# Fitting a nanobody to a helical face of Cas2

How can a small binder grip a surface that mixes aromatic rings with exposed charges? Rings favor close packing away from water, while charged and polar groups need partners to replace the water they lose. A helical face of the CRISPR-associated endoribonuclease Cas2 poses both demands to the nanobody studied here. All structures and outcomes below come from computer prediction, and none has been tested in the laboratory.

Target: MKNMRCIYVVYDIQDDGLRSNLANILLFYGLHRVQYSVFNGLISMEDKYNLLREINSLSIGKEDKIHIFDLCKNCMSNAIMIGKIDEGKEHIIF

Starting nanobody: QVQLVESGGALVQPGGSLRLSCAASGFTLSFYNIRWYRQAPGKEREWVAGMKSSSGSTSYEDSVKGRFTISRDDARNTVYLQMNSLKPEDTAVYYCNVFLYKNYWGQGTQVTVSS

Folding the sequences together gives this model.
């Protein structure tokens, strides 16, 4: 299935172990870190479903937050990234 | 009942090779995403390699790309991690992992890369 989604995952998690665990999951699904607590990338519909199942299974704390933004390709292509990315590279990932 | 048993960890010199095995029981391995993680002393567990059930596609953490290869033998219900060009920083306990309705882990196998 080639129906790809552009997603951003933004989180604020207090526990270091849980925070690291989430980051590892996101890396497995092919997302990459764009800020300390922000990942984005392209993901298939099936992988998005499995990612959401896995995230939903986390026992997050009362003050923890995980937001997932599903962006259209045009919306993602208009994103503006300011600052250093990938050793001085600036790019928008599709 | 779901069980994962890792084996194949050893002491090896830098530049050497090692193959880890993870034998699964209680479920059909090919129906689920399977991952290898590692944990060095005093560090958080980190994802190393994975194989997706949806496509069979493989993926790797940047520091191991080109050196490690994940593979699966469906007849033996076993996943492998072939590790080549080993470096001291690869020293860790290696775990296999599957997510069914929760995460399941093996007991781990120790890999030590030292001269």
């Amino acid at each position: 299935m080639k129906n790809m989604r552009c997603i951003y995952v933004v989180y604020d998690i207090q526990d270091d172990g849980l925070r690291s665990n989430l980051a590892n999951i996101l890396l497995f699904y092919g997302l990459h870190r764009v800020q300390y607590s922000v990942f984005n990338g392209l993901i298939s519909m099936e992988d998005k479903y499995n990612l959401l199942r896995e995230i939903n299974s986390l026992s997050i704390g009362k003050e923890d937050k995980i937001h997932i933004f599903d962006l259209c390709k045009n919306c993602m292509s208009n994103a503006i990234m300011i600052g250093k990315i990938d050793e001085g590279k600036e790019h928008i990932i599709f | 009942q779901v069980q994962l048993v890792e084996s194949g960890g050893a002491l090896v010199q830098p530049g050497g090779s090692l193959r880890l095995s993870c034998a699964a029981s209680g479920f059909t391995l090919s129906f689920y995403n399977i991952r290898w993680y590692r944990q060095a002393p005093g560090k958080e567990r980190e994802w190393v390699a994975g194989m997706k059930s949806s496509s069979g596609s493989t993926s790797y953490e940047d520091s191991v790309k080109g050196r490690f290869t994940i593979s699966r033998d469906d007849a033996r219900n076993t996943v492998y991690l072939q590790m080549n060009s080993l470096k001291p920083e690869d020293t860790a306990v290696y775990y296999c992992n599957v997510f069914l309705y929760k995460n399941y882990w093996g007991q781990g196998t120790q890999v030590t890369v030292s001269s």

Numbering runs sequentially along each chain, without an antibody scheme. Every swap is in the binder, and each variant is built from and compared with the running best.

At the start, the binder's CDR1 and CDR2 loops gather around target Phe28 and Tyr29, while CDR3 lies against target Arg53, Glu54 and Ser57. The binder's framework meets target Ser20, Asn24, Leu27 and Phe28.

## Around the target's aromatic pair

In CDR1, Arg35 packs against target Phe28 and forms a salt bridge with target Glu54, while CDR2's Ser59 grazes Phe28. What follows from p.Arg35Tyr with p.Ser59Asn?

Prediction: Affinity is expected to stay about the same, so the start remains the running best. The pose shifts: Tyr35 rests on target Asn24, and Asn59 packs against target Phe28 and hydrogen-bonds to its backbone. Binder Lys52 now pairs with target Glu54, and binder Tyr37 and Asn97 hydrogen-bond to Asn24. These gains may offset losses that include the contacts of binder Asn33 and Glu44.

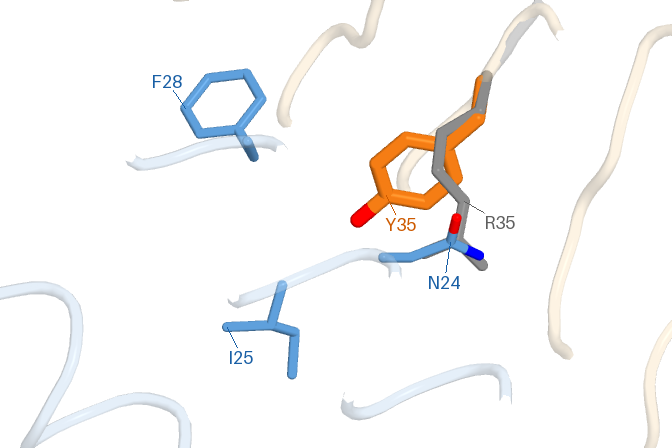
The p.Arg35Tyr site, with the old binder laid onto the new pose, shows the old side chain in gray, the new in orange, and target Asn24, Ile25 and Phe28 in blue. These views use one predicted model apiece and draw its polar contacts as dashes; some don't hold up in repeat predictions, and the text doesn't count them.

CDR1's Asn33 lies against target Phe28 and hydrogen-bonds to target Tyr29; CDR2's Met51 only brushes Phe28. How do p.Asn33Phe and p.Met51Tyr fare?

Prediction: The pair is expected to reduce affinity sharply, and no reliable pose emerges. Phenylalanine cannot make asparagine's hydrogen bond, and either new ring could crowd the site.

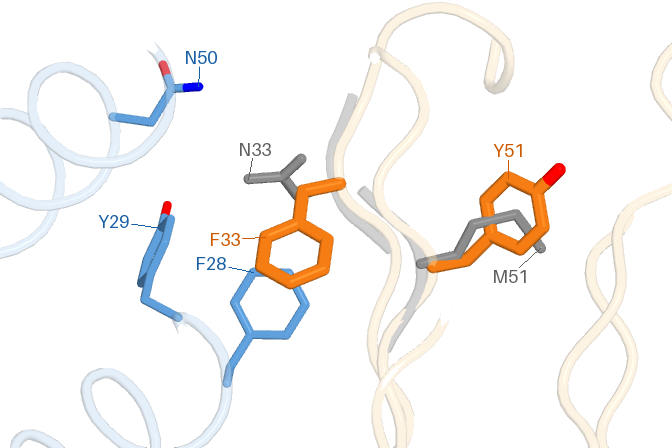
Here p.Asn33Phe and p.Met51Tyr are overlaid on the earlier pose near target Phe28 and Tyr29.

What happens with p.Asn33Trp, at that same contact with target Phe28 and Tyr29, plus p.Gly50Phe, where CDR2 skims Phe28?

Prediction: A large reduction in affinity is expected, with the binder's placement uncertain. Both swaps add considerable bulk, perhaps more than the space around target Phe28 allows.

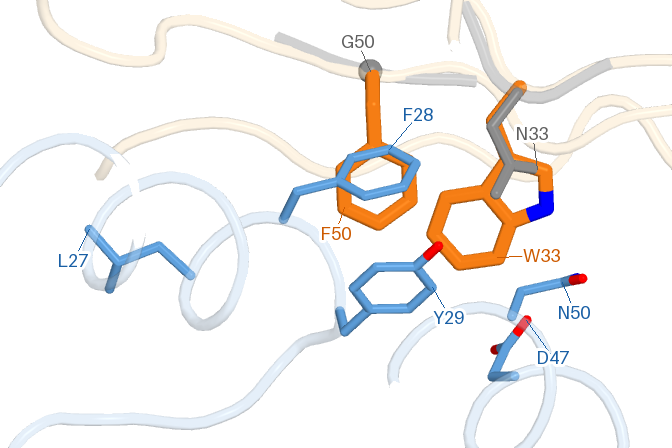
An overlay on the earlier pose places p.Asn33Trp and p.Gly50Phe near target Leu27, Phe28 and Tyr29.

## The CDR2 rim and the CDR3 contact

Ser54 in CDR2 rests against target Glu46. What does p.Ser54Asn do?

Prediction: Expected affinity hardly moves, and the swap is not kept. Asn54 has no lasting target contact, while binder Asp62 gains a salt bridge with target Lys89. The serine's contact may contribute little, or the new bridge may compensate.

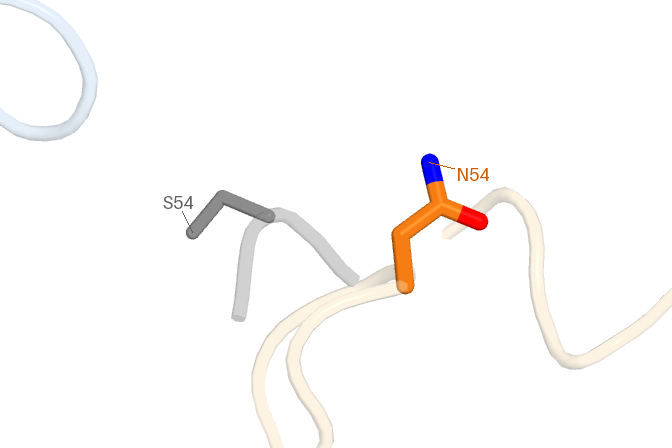
The p.Ser54Asn site appears with the old binder laid onto the new pose and no target residue close enough to draw.

CDR3's Phe99 packs against target Arg53, Glu54 and Ser57. What is the effect of p.Phe99Tyr?

Prediction: This single swap is expected to reduce affinity greatly, leaving no dependable pose. Tyrosine adds only a hydroxyl, which suggests a snug fit with little room or no partner for a polar tip.

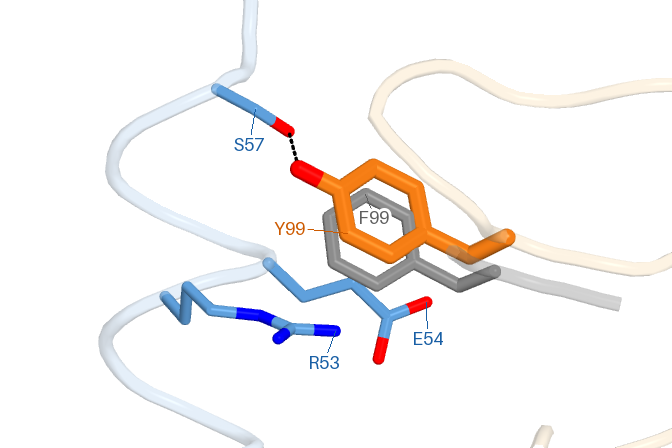
The p.Phe99Tyr swap is shown with target Arg53, Glu54 and Ser57.

Binder Ser54 touches target Glu46, and CDR3's Tyr101 lightly brushes target Arg53 and Ser57. How does p.Ser54His with p.Tyr101Thr compare?

Prediction: This variant is expected to enhance affinity and becomes the running best. His54 still packs against target Glu46, and Thr101 just grazes target Ser57. Histidine may suit an acidic neighbor, or the smaller threonine may help CDR3 settle; the pairing hides which matters.

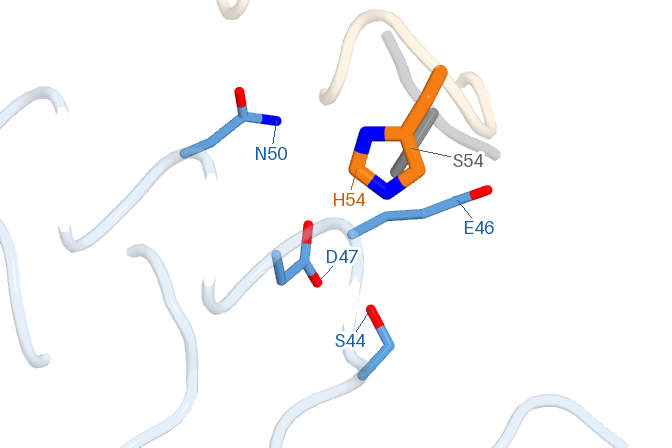
The p.Ser54His swap appears beside target Ser44, Glu46, Asp47 and Asn50.

## The floor beneath target Phe28

Binder Arg35 spans target Phe28 and Glu54, and binder Gly50 sits at the edge of Phe28. What comes of p.Arg35Ser with p.Gly50Ala?

Prediction: Affinity is expected to fall steeply, and the model finds no convincing pose. Serine lacks arginine's reach and charge, while even alanine's methyl might intrude where glycine leaves space.

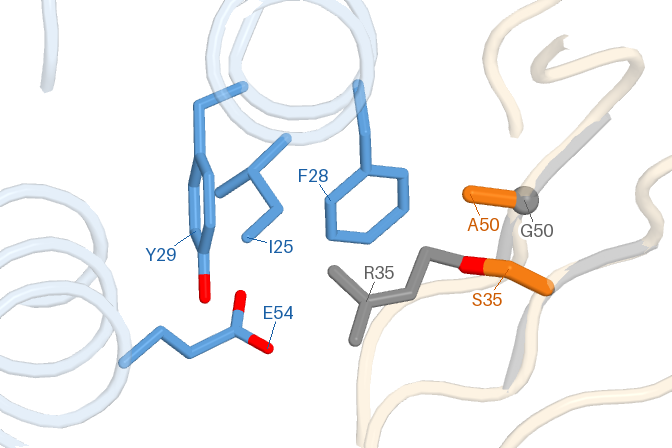
Overlaid on the earlier pose, p.Arg35Ser and p.Gly50Ala are shown with target Phe28, Tyr29 and Glu54.

Gly50 and Ser59 of CDR2 each make only glancing contact with target Phe28. What about p.Gly50Ser with p.Ser59Asn?

Prediction: The swaps are expected to reduce affinity severely, with no trustworthy pose. Asn59 was tolerated earlier, so suspicion falls on adding a side chain at position 50. That earlier variant had a different partner swap and a shifted pose, however.

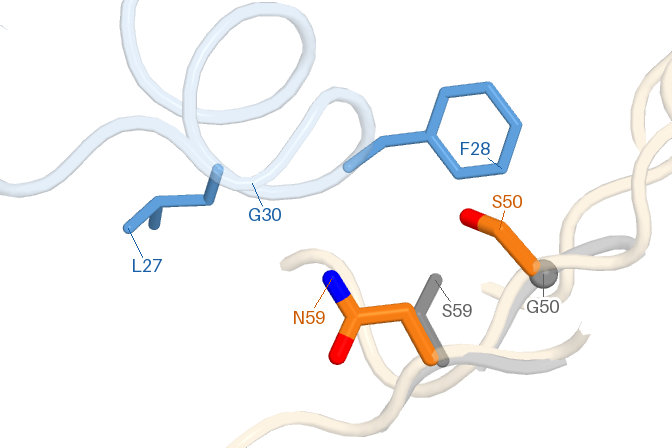
An overlay on the earlier pose shows p.Gly50Ser and p.Ser59Asn near target Leu27, Phe28 and Gly30.

## CDR3 and the neighboring loops

The ring of binder Phe99 lies across target Arg53, Glu54 and Ser57. How does p.Phe99Gln fare?

Prediction: A major loss of affinity is expected, and the pose is unresolved. Although these target residues are polar, their carbon portions offer a packing surface that probably suits a flat ring better than a flexible amide.

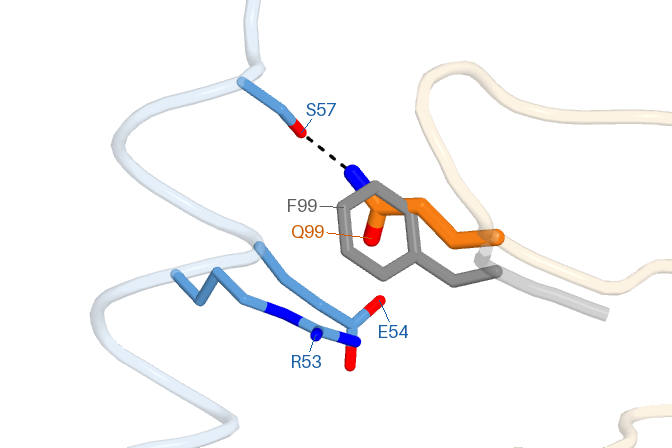
Target Arg53, Glu54 and Ser57 accompany p.Phe99Gln.

Leu100 in CDR3 hydrogen-bonds to target Arg53 through its backbone. What does p.Leu100Tyr change?

Prediction: It is expected to reduce affinity. Tyr100 only skims target Arg53, and the hydrogen bond is gone. A side chain can influence its own backbone, so the ring may nudge the loop out of position.

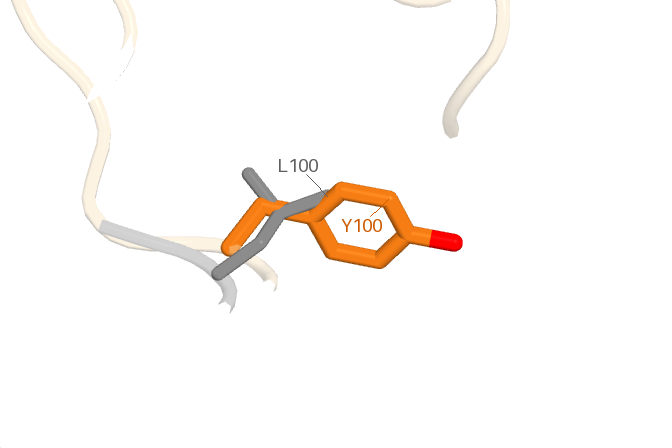
The p.Leu100Tyr site is shown with no target residue close enough to draw.

Binder Asn33 meets target Phe28 and Tyr29, and binder Leu100 holds target Arg53 by a backbone bond. What results from p.Asn33Phe with p.Leu100Phe?

Prediction: Expected affinity drops heavily, and no pose is credible. Each position has already taken an aromatic ring in an unfavorable variant, so both swaps could contribute.

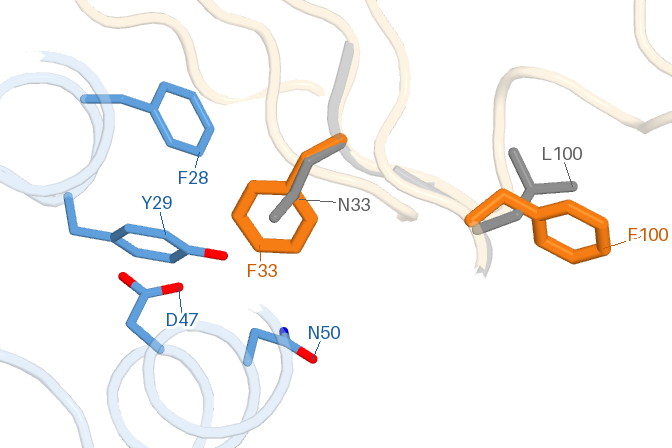
Laid onto the earlier pose, p.Asn33Phe and p.Leu100Phe appear with target Phe28, Tyr29, Asp47 and Asn50.

What happens when p.Phe99Val replaces the CDR3 ring that covers target Arg53, Glu54 and Ser57?

Prediction: The swap is expected to reduce affinity drastically, without a reliable pose. Valine is nonpolar but short and branched, so hydrophobicity alone seems insufficient; the ring's reach and shape probably matter.

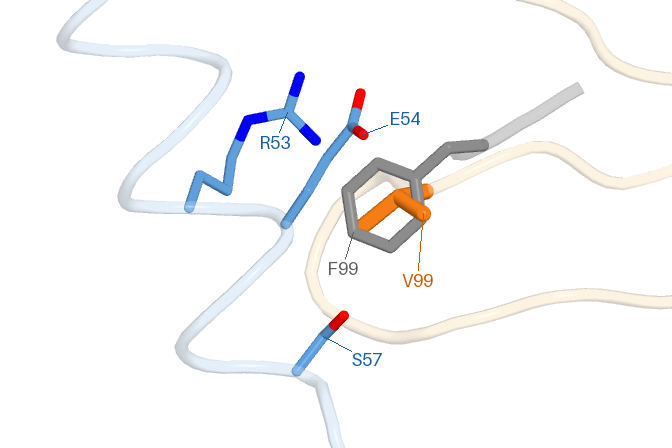
The p.Phe99Val swap is drawn with target Arg53, Glu54 and Ser57.

Binder Arg35 contacts target Phe28 and Glu54, while the backbone of binder Leu100 bonds to target Arg53. How do p.Arg35Asn and p.Leu100Arg perform?

Prediction: Much lower affinity is expected, and the binder's position is in doubt. Asparagine cannot form the salt bridge and, unlike Tyr35 earlier, offers little packing surface. Arg100 may also be repelled by target Arg53.

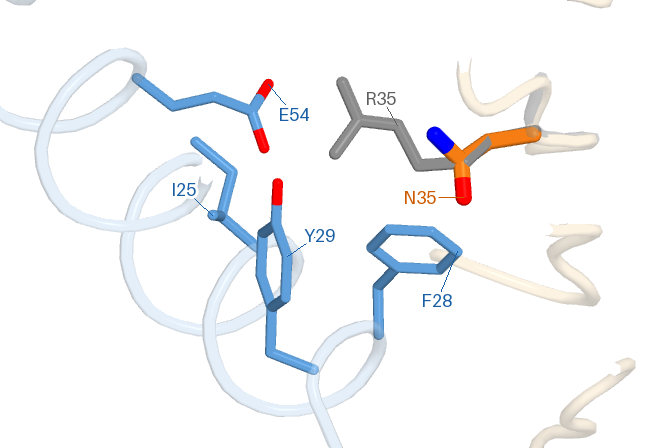
An overlay on the earlier pose sets p.Arg35Asn near target Ile25, Phe28, Tyr29 and Glu54.

CDR2's Lys52 packs against target Phe28 and Asp47, forming a salt bridge with the latter; binder Thr101 grazes target Ser57. What follows from p.Lys52Phe with p.Thr101Gln?

Prediction: Together they are expected to reduce affinity. Phe52 lies against target Phe28, Tyr29 and Asp47, and Gln101 brushes target Arg53 and Ser57. The extra packing probably fails to repay the lost salt bridge, though the glutamine may share the blame.

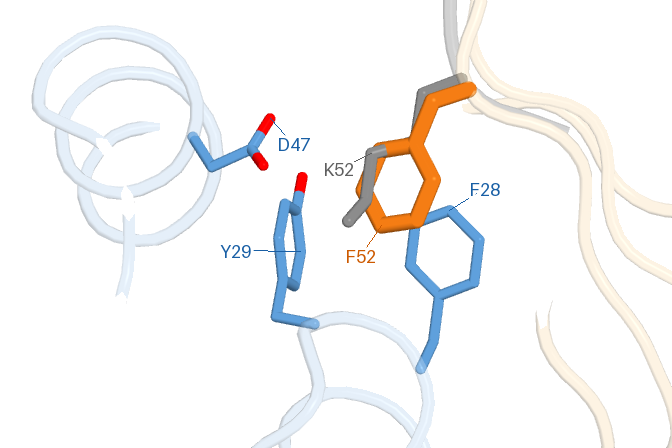
The p.Lys52Phe swap is shown beside target Phe28, Tyr29 and Asp47.

Binder Phe99 covers target Arg53, Glu54 and Ser57, and binder Thr101 skims Ser57. What about p.Phe99Ser with p.Thr101Gln?

Prediction: This variant is expected to reduce affinity greatly and yields no dependable pose. Losing the ring is the likelier cause, given the single swaps at position 99.

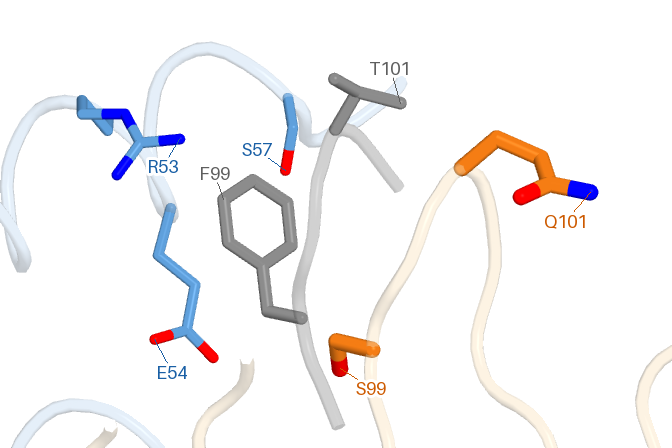
Target Arg53, Glu54 and Ser57 are drawn with p.Phe99Ser and p.Thr101Gln.

Binder Arg35 and Phe99 both touch target Glu54, the former also meeting target Phe28 and the latter target Arg53 and Ser57. What do p.Arg35Tyr and p.Phe99Asp do?

Prediction: A steep decline in affinity is expected, with no convincing pose. Tyr35 was tolerated alongside Asn59, which points toward Asp99. It removes the ring and may put a negative charge near target Glu54 just as that residue loses its arginine partner.

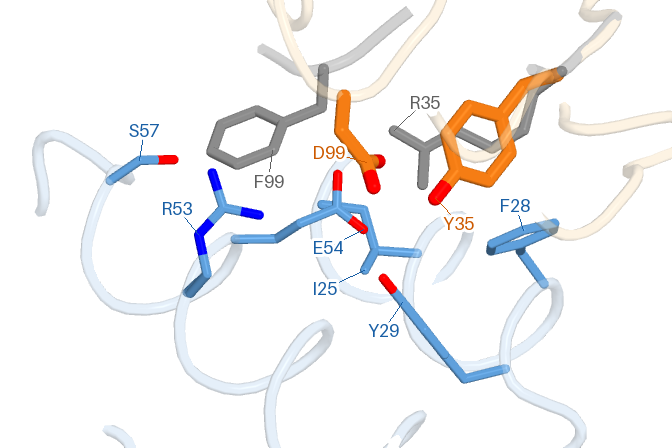
Overlaid on the earlier pose, p.Arg35Tyr and p.Phe99Asp appear with target Phe28, Arg53, Glu54 and Ser57.

In CDR3, Leu100 makes its backbone bond to target Arg53, and Asn103 lightly touches target Glu54. How does p.Leu100Ile with p.Asn103Pro compare?

Prediction: The pair is expected to enhance affinity and is carried forward as the running best. Ile100 keeps the bond and Pro103 grazes target Ser57, while binder His54 loses contact with target Glu46. These contacts do not explain the gain. Both new residues restrict backbone motion, so they may steady the loop.

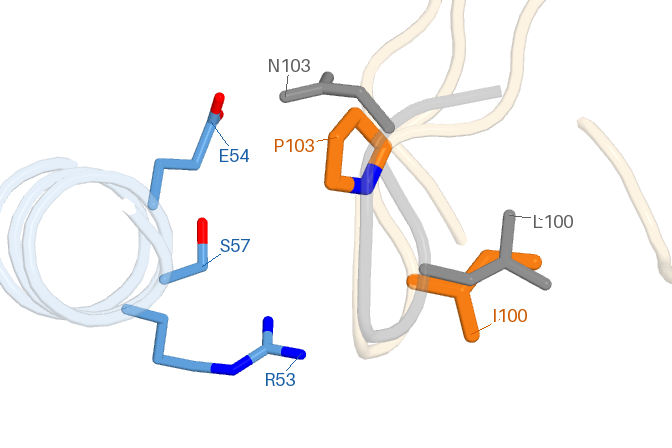
The p.Leu100Ile and p.Asn103Pro swaps are shown with target Arg53, Glu54 and Ser57.

## The CDR1 loop and its surroundings

Binder Asn33 packs against target Phe28 and hydrogen-bonds to target Tyr29; binder Pro103 brushes target Ser57. What comes of p.Asn33Tyr with p.Pro103Arg?

Prediction: Affinity is expected to drop sharply, and the pose becomes uncertain. Every aromatic residue tried at position 33 accompanies a large loss, consistent with crowding, though none was tried alone. Removing proline may also loosen CDR3.

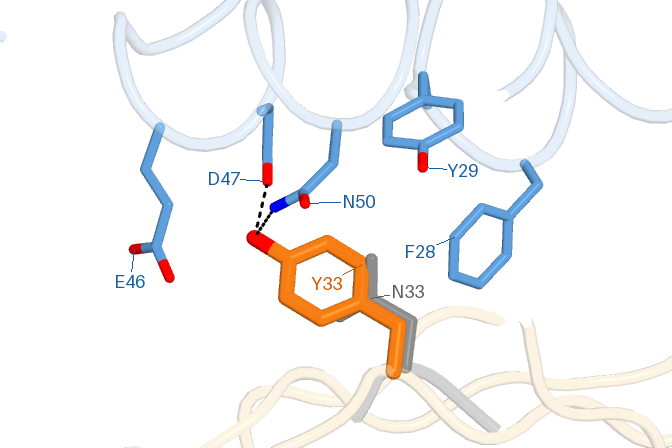
The p.Asn33Tyr swap appears among target Phe28, Tyr29, Glu46, Asp47 and Asn50.

Phe31 in CDR1 has no lasting contact with the target. What is the effect of p.Phe31Ser?

Prediction: The swap is expected to enhance affinity, giving a new running best. Ser31 makes no steady contact either, so the contacts offer no explanation; an indirect effect on loop shape is possible.

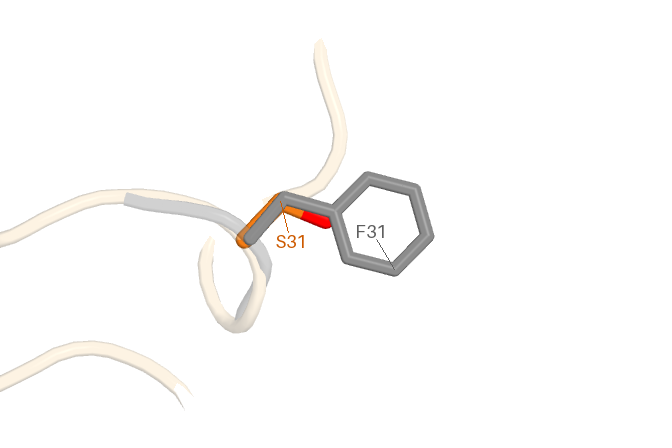
The p.Phe31Ser site is shown with no target residue close enough to draw.

## What this face of Cas2 asks of a binder

The best design overall carries p.Phe31Ser, p.Ser54His, p.Leu100Ile, p.Tyr101Thr and p.Asn103Pro. It is expected to enhance affinity greatly over the start, although its modelled interface is only moderately confident. Binder His54 again touches target Glu46, leaving the main contacts much as they began.

Final nanobody: QVQLVESGGALVQPGGSLRLSCAASGFTLSSYNIRWYRQAPGKEREWVAGMKSHSGSTSYEDSVKGRFTISRDDARNTVYLQMNSLKPEDTAVYYCNVFITKPYWGQGTQVTVSS

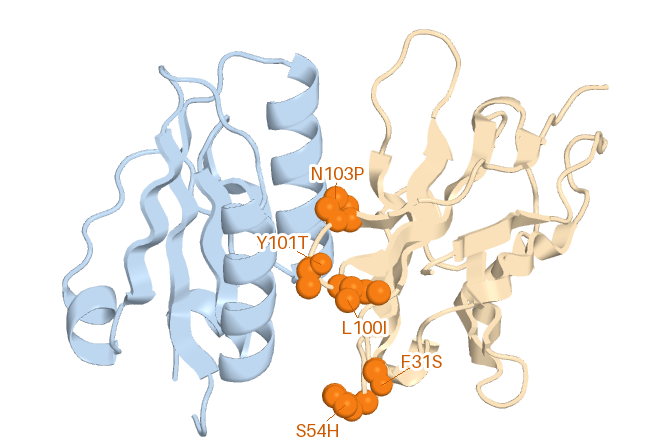
The whole final complex shows the target in pale blue, the binder in pale orange, and side chains that differ from the start as orange spheres.

Around target Phe28 and Tyr29, the predictions favor a compact hydrogen-bonding asparagine at binder position 33 and glycine at 50, although the evidence comes from paired swaps. They favor long, positive side chains at binder positions 35 and 52, which pack against Phe28 while pairing with target Glu54 and Asp47. Tyr35 is tolerated only in a shifted pose with Asn59. Binder framework residues Tyr37, Glu44, Arg45 and Trp47 hold the stretch around target Ser20 and Asn24, but were never varied.

Against target Arg53, Glu54 and Ser57, the clearest preference is phenylalanine at binder position 99, followed by an aliphatic residue at 100 that preserves the backbone bond to Arg53. The predicted gains come from the margins and from conservative change in CDR3. The predictions argue against replacing Phe99, even with tyrosine, and against rings at binder positions 33 or 100, side chains at 50, short residues at 35, or trading the charge at 52 for more packing.